Antibody Fv design against a DUF2922 domain-containing protein

Target, a DUF2922 domain-containing protein from Staphylococcaceae: MAEKLVLTFNTEYDKKFNMTINDPKEGLTQADIVREANKIIAADVLRPSAGKPVSLISAKVIQTDTTVLL

Starting Fv, numbered sequentially along each chain: VH: QVQLVQSGAEVKKPGASVKVSCKAFGYTSTDSFMHWVRQAPGQGLEWVGWIFFGSGRTNYAQKFQGRVTMTRDTSISTAYMELSRLRSDDTAVYYCARDEDNGMVFEIWGQGTMVTVSS VL: DIQMTQSPSSVSASVGDRVTIACRASESALYLLNWYQQRPGKAPQLLIYAEDERASGVPSRFSGSGSGTDFTLTINSLQPEDFATYYCQQHGSGTVTFGGGTKLEIK

Predicted starting complex, target first:
């Protein structure tokens, strides 16, 4: 079972920017996600085409199960 | 133990600028925020903005956008807040506050700097 | 920006009383709420973070609760040093917001 953490940011140009983290650590809390998002915003290293991230809008964990039939 | 020590009280005329400093003593990470919060006499707390020590990136409350500039000097662990085009309703105590774990939790506060704007 | 409404604006109480202070956010946010204590003439001090976690050195008579938009600070068995102003604080959309404060006065 593969897990992805998808962080959605609002950008300086009022657009959306998604960041995907594969196989996130187990036991992540809302506080942990908020702290990491604040650091991502403040570190100012990302240059997405949508603009720099300025705030976190959502955080979702997506689980994918793959069943091989052939 | 981290302590924040701010520069002394200032008296300014309308239209002038003021620059307040906040020096951290003790070990601090560059991956942390310094916030500025003000309090007019008899009033509540009002957030002015933050600066991140590592990048120097800033974020200001909309009310202060265009009038405030926050800077830092990592070599002396000091943050600065400059407020321009002062008016009488800028009279307040200005606090720096440190957020060490990036949760927007203000764990350590400076003593405050009184800025008085009067004609 | 998220607005924080704090109530009551002031409260009178006696030593030994139980006091509850409320804070309401204008919208449910992804971020957690903090509480600060400010004694007259002093800088604010962190009291509660992440809604219910006591800061280092904060007595157990202080407790925080709530979620979503509605949060409370409770002080059990009020002590003389607890007469101060209390502020809630949250962040969201890249900004920080304080409640208007609750002044706790001796009766």
């Amino acid at each position: 079972m593969a897990e992805k953490l998808v962080l959605t940011f609002n950008t300086e140009y009022d657009k959306k920017f998604n960041m995907t983290i594969n196989d996130p650590k187990e036991g992540l809390t809302q506080a942990d996600i908020v702290r990491e998002a604040n650091k991502i915003i403040a570190a100012d290293v990302l240059r997405p085409s949508a603009g720099k991230p300025v705030s976190l809008i959502s955080a979702k964990v997506i689980q994918t199960d793959t069943t091989v039939l052939l | 133990q981290v302590q924040l020590v701010q520069s002394g009280a200032e008296v300014k005329k309308p239209g002038a600028s003021v620059k307040v400093s906040c020096k951290a003593f003790g070990y601090t990470s560059t991956d942390s925020f310094m916030h500025w919060v003000r309090q007019a006499p008899g009033q509540g707390l009002e957030w002015v903005g933050w600066i991140f020590f590592g990048s120097g990136r800033t974020n200001y409350a909309q009310k202060f956008q265009g009038r405030v500039t926050m800077t830092r000097d990592t070599s002396i662990s000091t943050a600065y807040m400059e407020l321009s085009r002062l008016r009488s309703d800028d009279t307040a105590v200005y606090y720096c506050a440190r957020d060490e774990d990036n949760g927007m939790v203000f764990e350590i506060w400076g003593q405050g700097t009184m800025v008085t704007v009067s004609s | 920006d998220i607005q924080m409404t704090q109530s009551p604006s002031s409260v009178s109480a006696s030593v030994g009383d139980r006091v509850t202070i409320a804070c309401r956010a204008s919208e449910s946010a992804l971020y957690l709420l903090n509480w600060y204590q400010q004694r007259p003439g002093k800088a604010p001090q962190l009291l509660i973070y992440a809604e219910d976690e006591r800061a280092s050195g904060v007595p157990s008579r202080f407790s925080g609760s709530g979620s979503g938009t509605d949060f409370t600070l409770t002080i059990n068995s009020l002590q003389p040093e607890d007469f101060a102003t209390y502020y809630c604080q949250q962040h969201g959309s890249g900004t920080v917001t304080f409640g208007g404060g609750t002044k706790l006065e001796i009766k």

All structures and binding outcomes here are computed predictions, with no experimental measurements behind them.

Step 1. The combination of VH D31N, S55N and G103V with VL S93D is a predicted loss for binding against the reference, the starting Fv. In the reference, VH D31 forms a salt bridge with target K39, and VH S55 hydrogen-bonds to the backbone of target A42. The variant has no reliable pose, so no single change can be blamed.

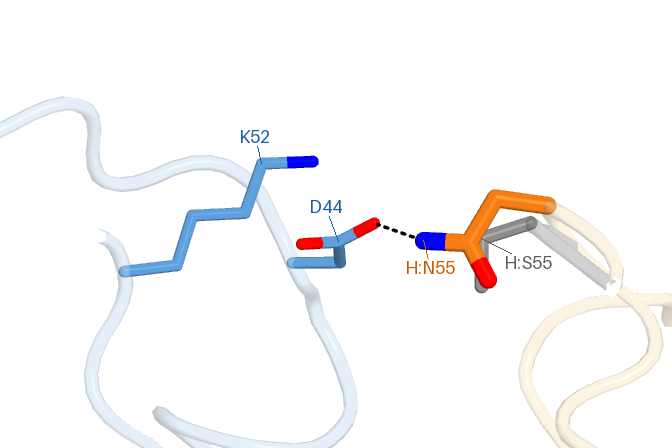
VH S55N near target D44 and K52, with the old binder laid onto the new pose (old side chain gray, new orange, target residues blue). Each close-up shows one of several predicted models, with close polar atoms joined by dashes; the text counts only contacts that most of the models share.

Step 2. The VH F53P, R57K, D101N and N102F variant is predicted to engage the target far less strongly than the reference. VH F53 has no steady target contact, while the other replaced residues reach target R35, N38 and the region around D44. Proline may distort CDR-H2, but the new placement is too uncertain to tell.

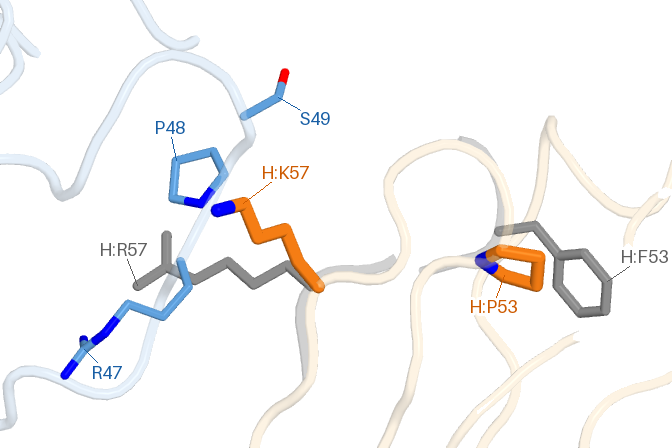
VH R57K and F53P near target R47, P48 and S49, old binder overlaid on the new pose.

Step 3. With VH D31T, R57K and D101I plus VL Y31W, predicted engagement is sharply reduced. The changes remove the acid paired with target K39 and enlarge the VL tyrosine that rests on target V34 and hydrogen-bonds to the target L56 backbone. No dependable new contacts emerge.

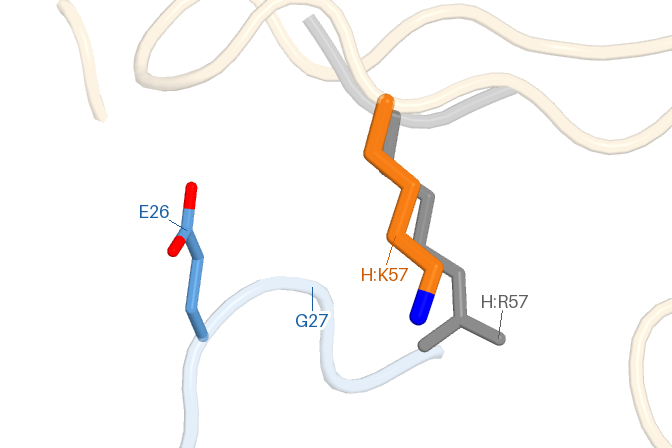
VH R57K near target E26 and G27, old binder overlaid on the new pose.

Step 4. After VH R57K alone, the binder is expected to show about the same affinity as the reference. Lysine keeps the salt bridge to target D44, but loses arginine's hydrogen bonds to the target I41 and P53 backbone and sits near the like-charged target K52. The charge pair seems to matter more than those bonds. The reference stands.

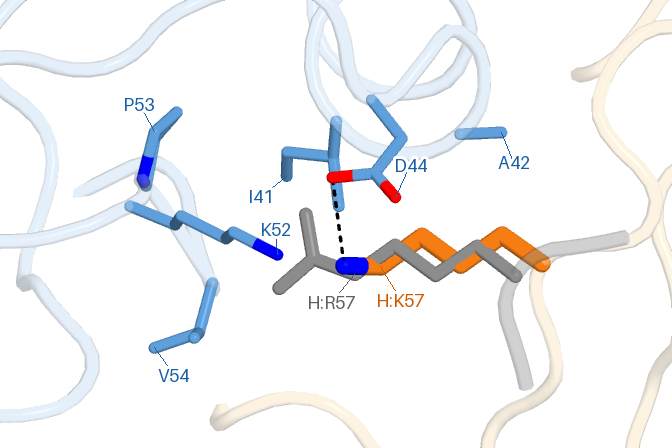
VH R57K with target I41, D44, K52 and P53.

Step 5. Predicted affinity following VH R57S with VL L30R, Y31F and S93I turns out lower. Serine has no charge to offer target D44, and phenylalanine lacks tyrosine's hydroxyl for bonding to the target L56 backbone. Either could contribute, though the pose is unresolved.

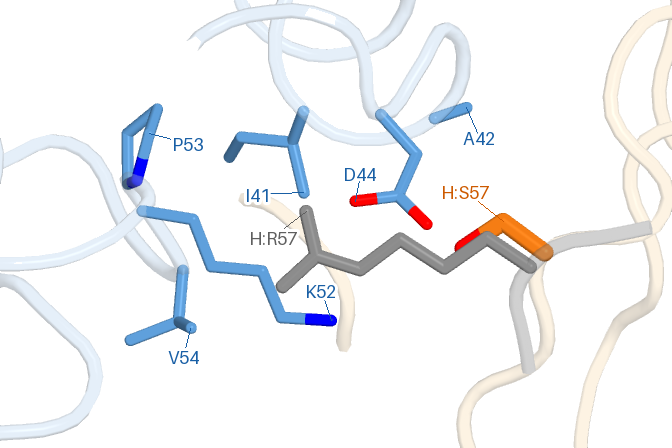
VH R57S with target I41, A42, D44 and P53.

Step 6. The set of VH F52Y, D101N and N102F with VL G94I is predicted to be roughly binding-neutral. VH F102 keeps the main-chain hydrogen bond to target N38 and adds packing against target R35 and K39. VL I94 reaches target I41, and VL S93 bonds to target N38. Losses elsewhere, including VH M104's contact with target N38, may offset this. Nothing is carried forward.

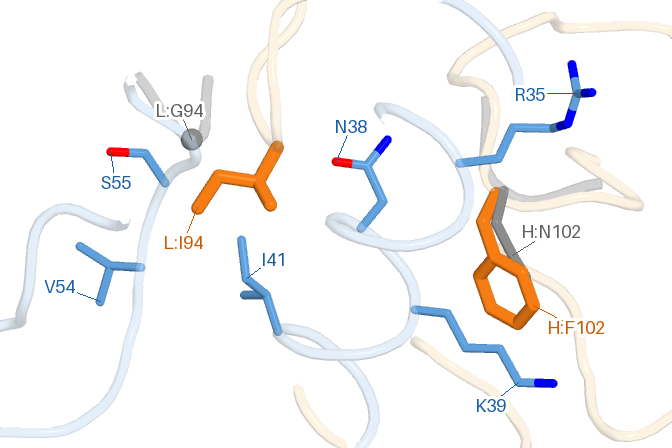
VH N102F and VL G94I with target R35, N38, K39 and I41.

Step 7. The variant with VH D101N and N102F plus VL H91S and G92L is modelled to engage the target more strongly, and becomes the reference. VH F102 lies against target R35, N38 and K39, retaining its main-chain hydrogen bond; the long aliphatic stems of arginine and lysine can support an aromatic ring. VH N101 only grazes target R35, VL S91 gives up histidine's bond to target N38, and VL L92 just reaches target L56. Step 6 shares both VH changes, so the accompanying changes appear to matter.

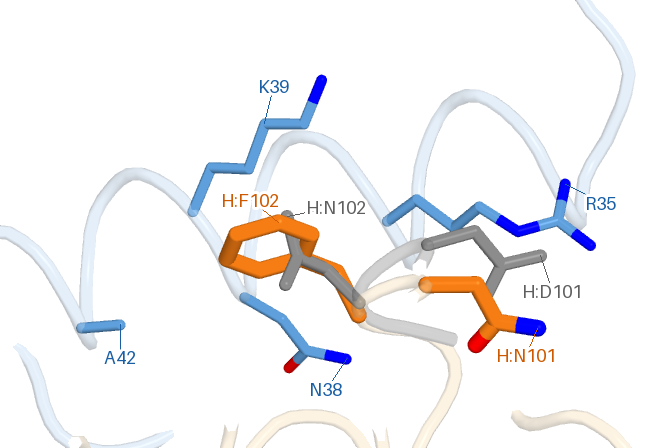
VH N102F and D101N with target R35, N38, K39 and A42.

Step 8. The effect of VH F33H, N59M and G103H with VL L30T is a large reduction in predicted engagement. In the reference, VH F33 covers target A42, and VL L30 meets target Q30 and L56. VH G103 skims the target helix, where histidine may not fit, although no trustworthy pose confirms this.

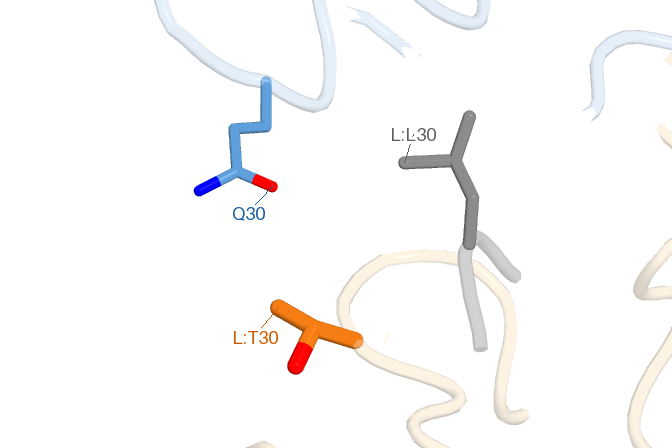
VL L30T near target Q30, old binder overlaid on the new pose.

Step 9. After VH S55N, R57K and N101D with VL L92S, the binder is expected to lose much of its affinity. VH N101 and VL L92, both acquired in step 7, touch the target only lightly, and VH R57K alone is tolerated in step 4. With the new pose uncertain, the contacts do not explain the drop.

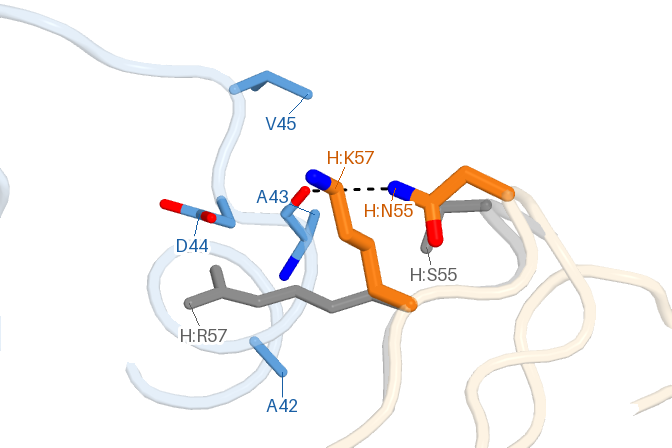
VH R57K and S55N near target A42, A43 and D44, old binder overlaid on the new pose.

Step 10. Computed affinity following VH F33T, R57W, N59V and F102W is far lower. Tryptophan at VH 57 cannot form the salt bridge to target D44, and at VH 102 it may be too bulky beside target N38 and K39. The variant cannot be placed reliably, so neither cause is established.

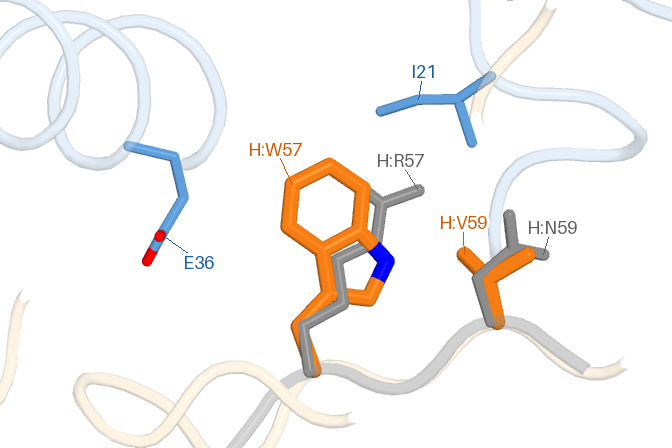
VH R57W and N59V near target I21 and E36, old binder overlaid on the new pose.

Step 11. Combining VH F52Y and R57Y with VL L30I and G94T is a large predicted loss for binding. VH Y57 still rests against target I41 and D44, but the salt bridge and the bonds to the target backbone disappear. VL I30 loses target L56, while VH Y52 gains target A43 and VL T94 trades a main-chain bond to target N38 for packing. Given step 4, the missing charge is a plausible cause.

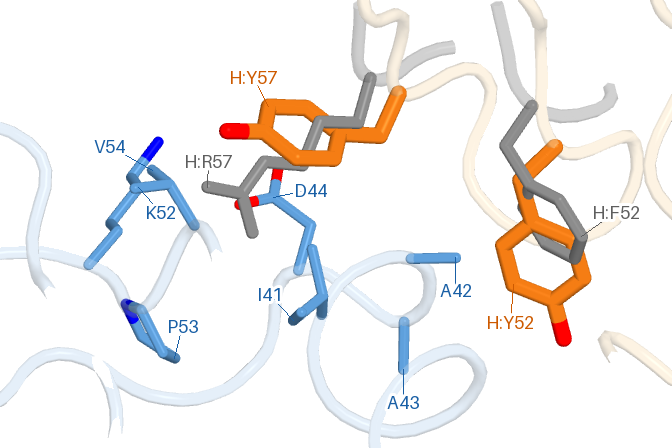
VH R57Y and F52Y with target I41, A42, A43 and D44.

Step 12. The variant with VH F33L, S55N and R57K plus VL L30G is predicted to engage the target more strongly, and all four changes enter the reference. VH N55 hydrogen-bonds to the backbone of target A43 as well as A42, consistent with an amide's longer reach than serine's. VH K57 preserves the salt bridge to target D44. VH L33 and VL G30 largely withdraw from the target, suggesting their former packing is dispensable here. VH S55N also occurs in steps 1 and 9, so it does not ensure a gain.

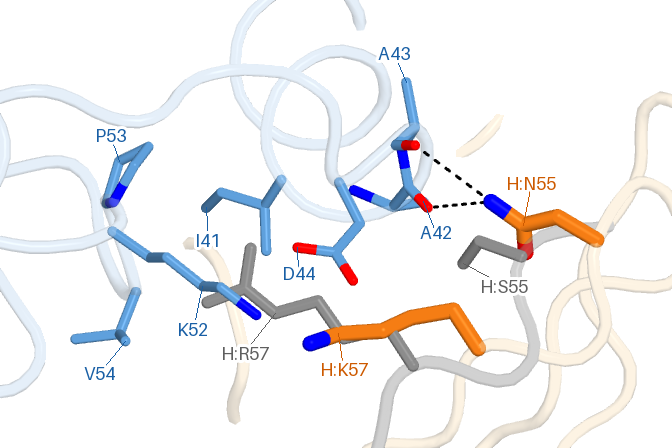
VH R57K and S55N with target A42, A43, D44 and K52.

Step 13. With VH F52D, N101H and F102Y plus VL G30N, modelled engagement is greatly reduced. Aspartate puts a charge where VH F52 covers the methyl group of target A42, and tyrosine adds a hydroxyl to the ring lying on target N38, K39 and A42. Burying these polar groups could be costly, but no convincing pose results.

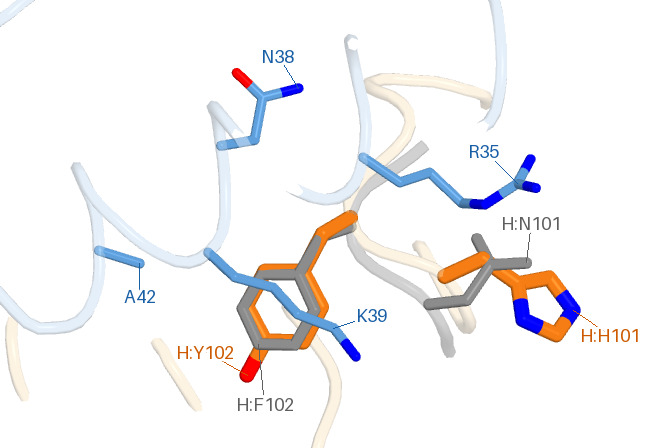
VH F102Y and N101H with target R35, N38, K39 and A42.

Step 14. After VH W50M and G103Q with VL L32V and S93I, the binder is expected to show a large loss in affinity. The changes shrink VH W50, which contacts target A42, and VL L32, which contacts target Q30, A31 and V34. Lost packing or crowding at VH 103 may be responsible; the new arrangement is unclear.

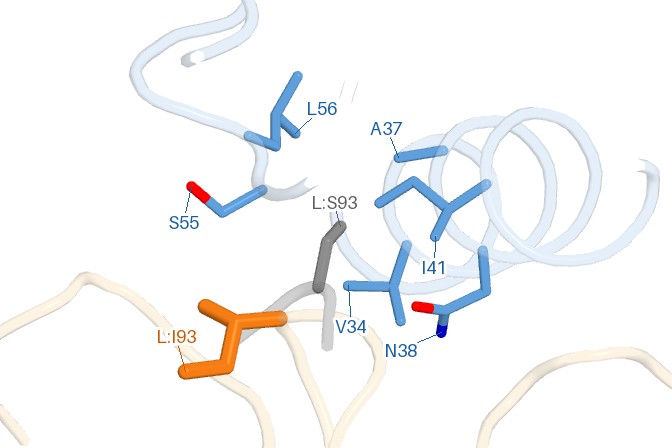
VL S93I with target V34, N38, I41 and L56.

Step 15. Predicted affinity following VH N55Y, F102Q and G103Y with VL S93H turns out much lower. The binder gives up the amide that bonds to the target A42 and A43 backbone, and the ring that lies along the target helix. VH 103 grows again. Without a dependable pose, these effects cannot be separated.

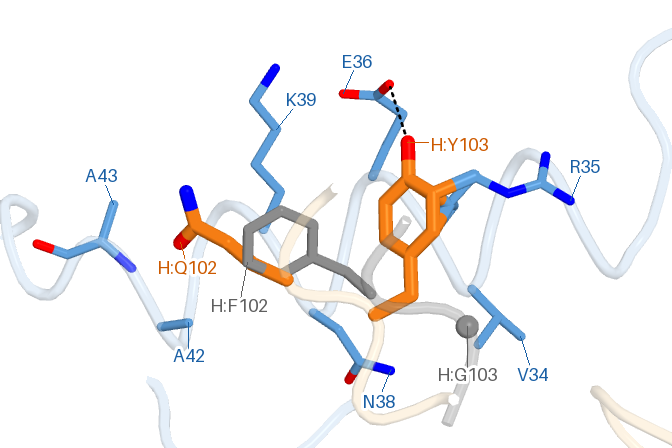
VH F102Q and G103Y with target R35, N38, K39 and A42.

Step 16. VL G94I alone is a predicted gain for binding and is kept. Glycine merely brushes target N38, whereas isoleucine sits against target N38 and I41. The gain belongs to this change, probably because a branched hydrophobic side chain fills space beside the target's isoleucine. Its presence in neutral step 6 suggests that other changes can mask the benefit.

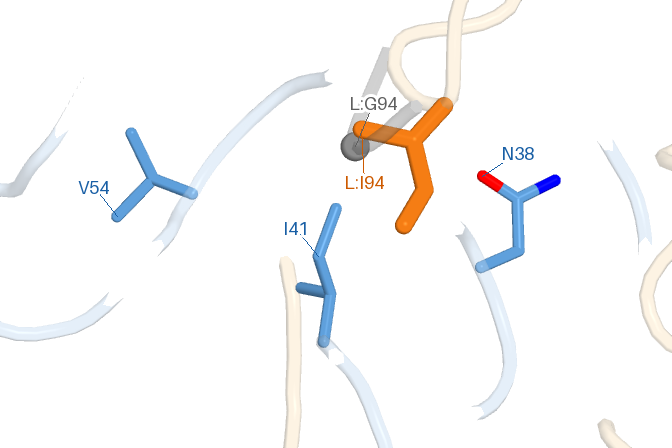
VL G94I with target N38, I41 and V54.

The best design overall carries the changes from steps 7, 12 and 16, and is predicted to bind far better than the start, with a confidently modelled interface.

Final sequence: VH: QVQLVQSGAEVKKPGASVKVSCKAFGYTSTDSLMHWVRQAPGQGLEWVGWIFFGNGKTNYAQKFQGRVTMTRDTSISTAYMELSRLRSDDTAVYYCARDENFGMVFEIWGQGTMVTVSS VL: DIQMTQSPSSVSASVGDRVTIACRASESAGYLLNWYQQRPGKAPQLLIYAEDERASGVPSRFSGSGSGTDFTLTINSLQPEDFATYYCQQSLSITVTFGGGTKLEIK

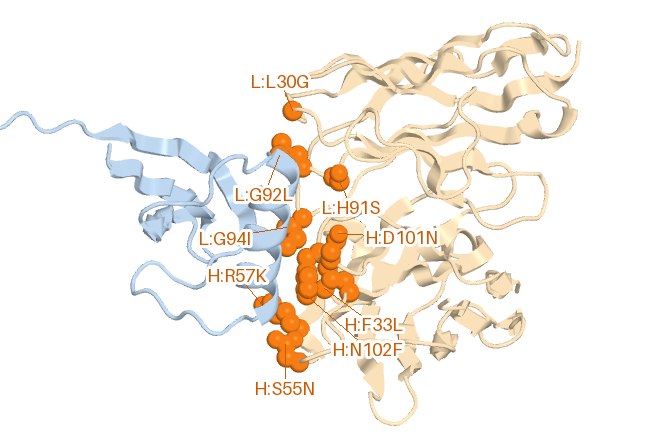
The final complex, with the target pale blue, the binder pale orange and side chains that differ from the start as orange spheres.

The predictions favor a binder that covers the target's helical face from Q30 to A43 and offers a positive charge to target D44 in the adjoining loop. Arginine or lysine at VH 57 supplies that charge. Aromatic VH W50, F52 and F102 surround target A42, with VH F102 extending over target N38 and K39. Small amides suit VH 55, beside the target A42 and A43 backbone, and VH 101, beside target R35. Hydrophobic VH M104 and VL I94 meet target N38, the latter also reaching target I41, while VL Y31 and L32 hold the end near target Q30. Only VL G94I is shown to help in isolation.

The predictions disfavor uncharged residues at VH 57, replacing the glycine at VH 103, losing the rings at VH 50 or 52, and exchanging VH F102 for tryptophan, tyrosine or glutamine. Each of these cautions is inferred from changes made in groups.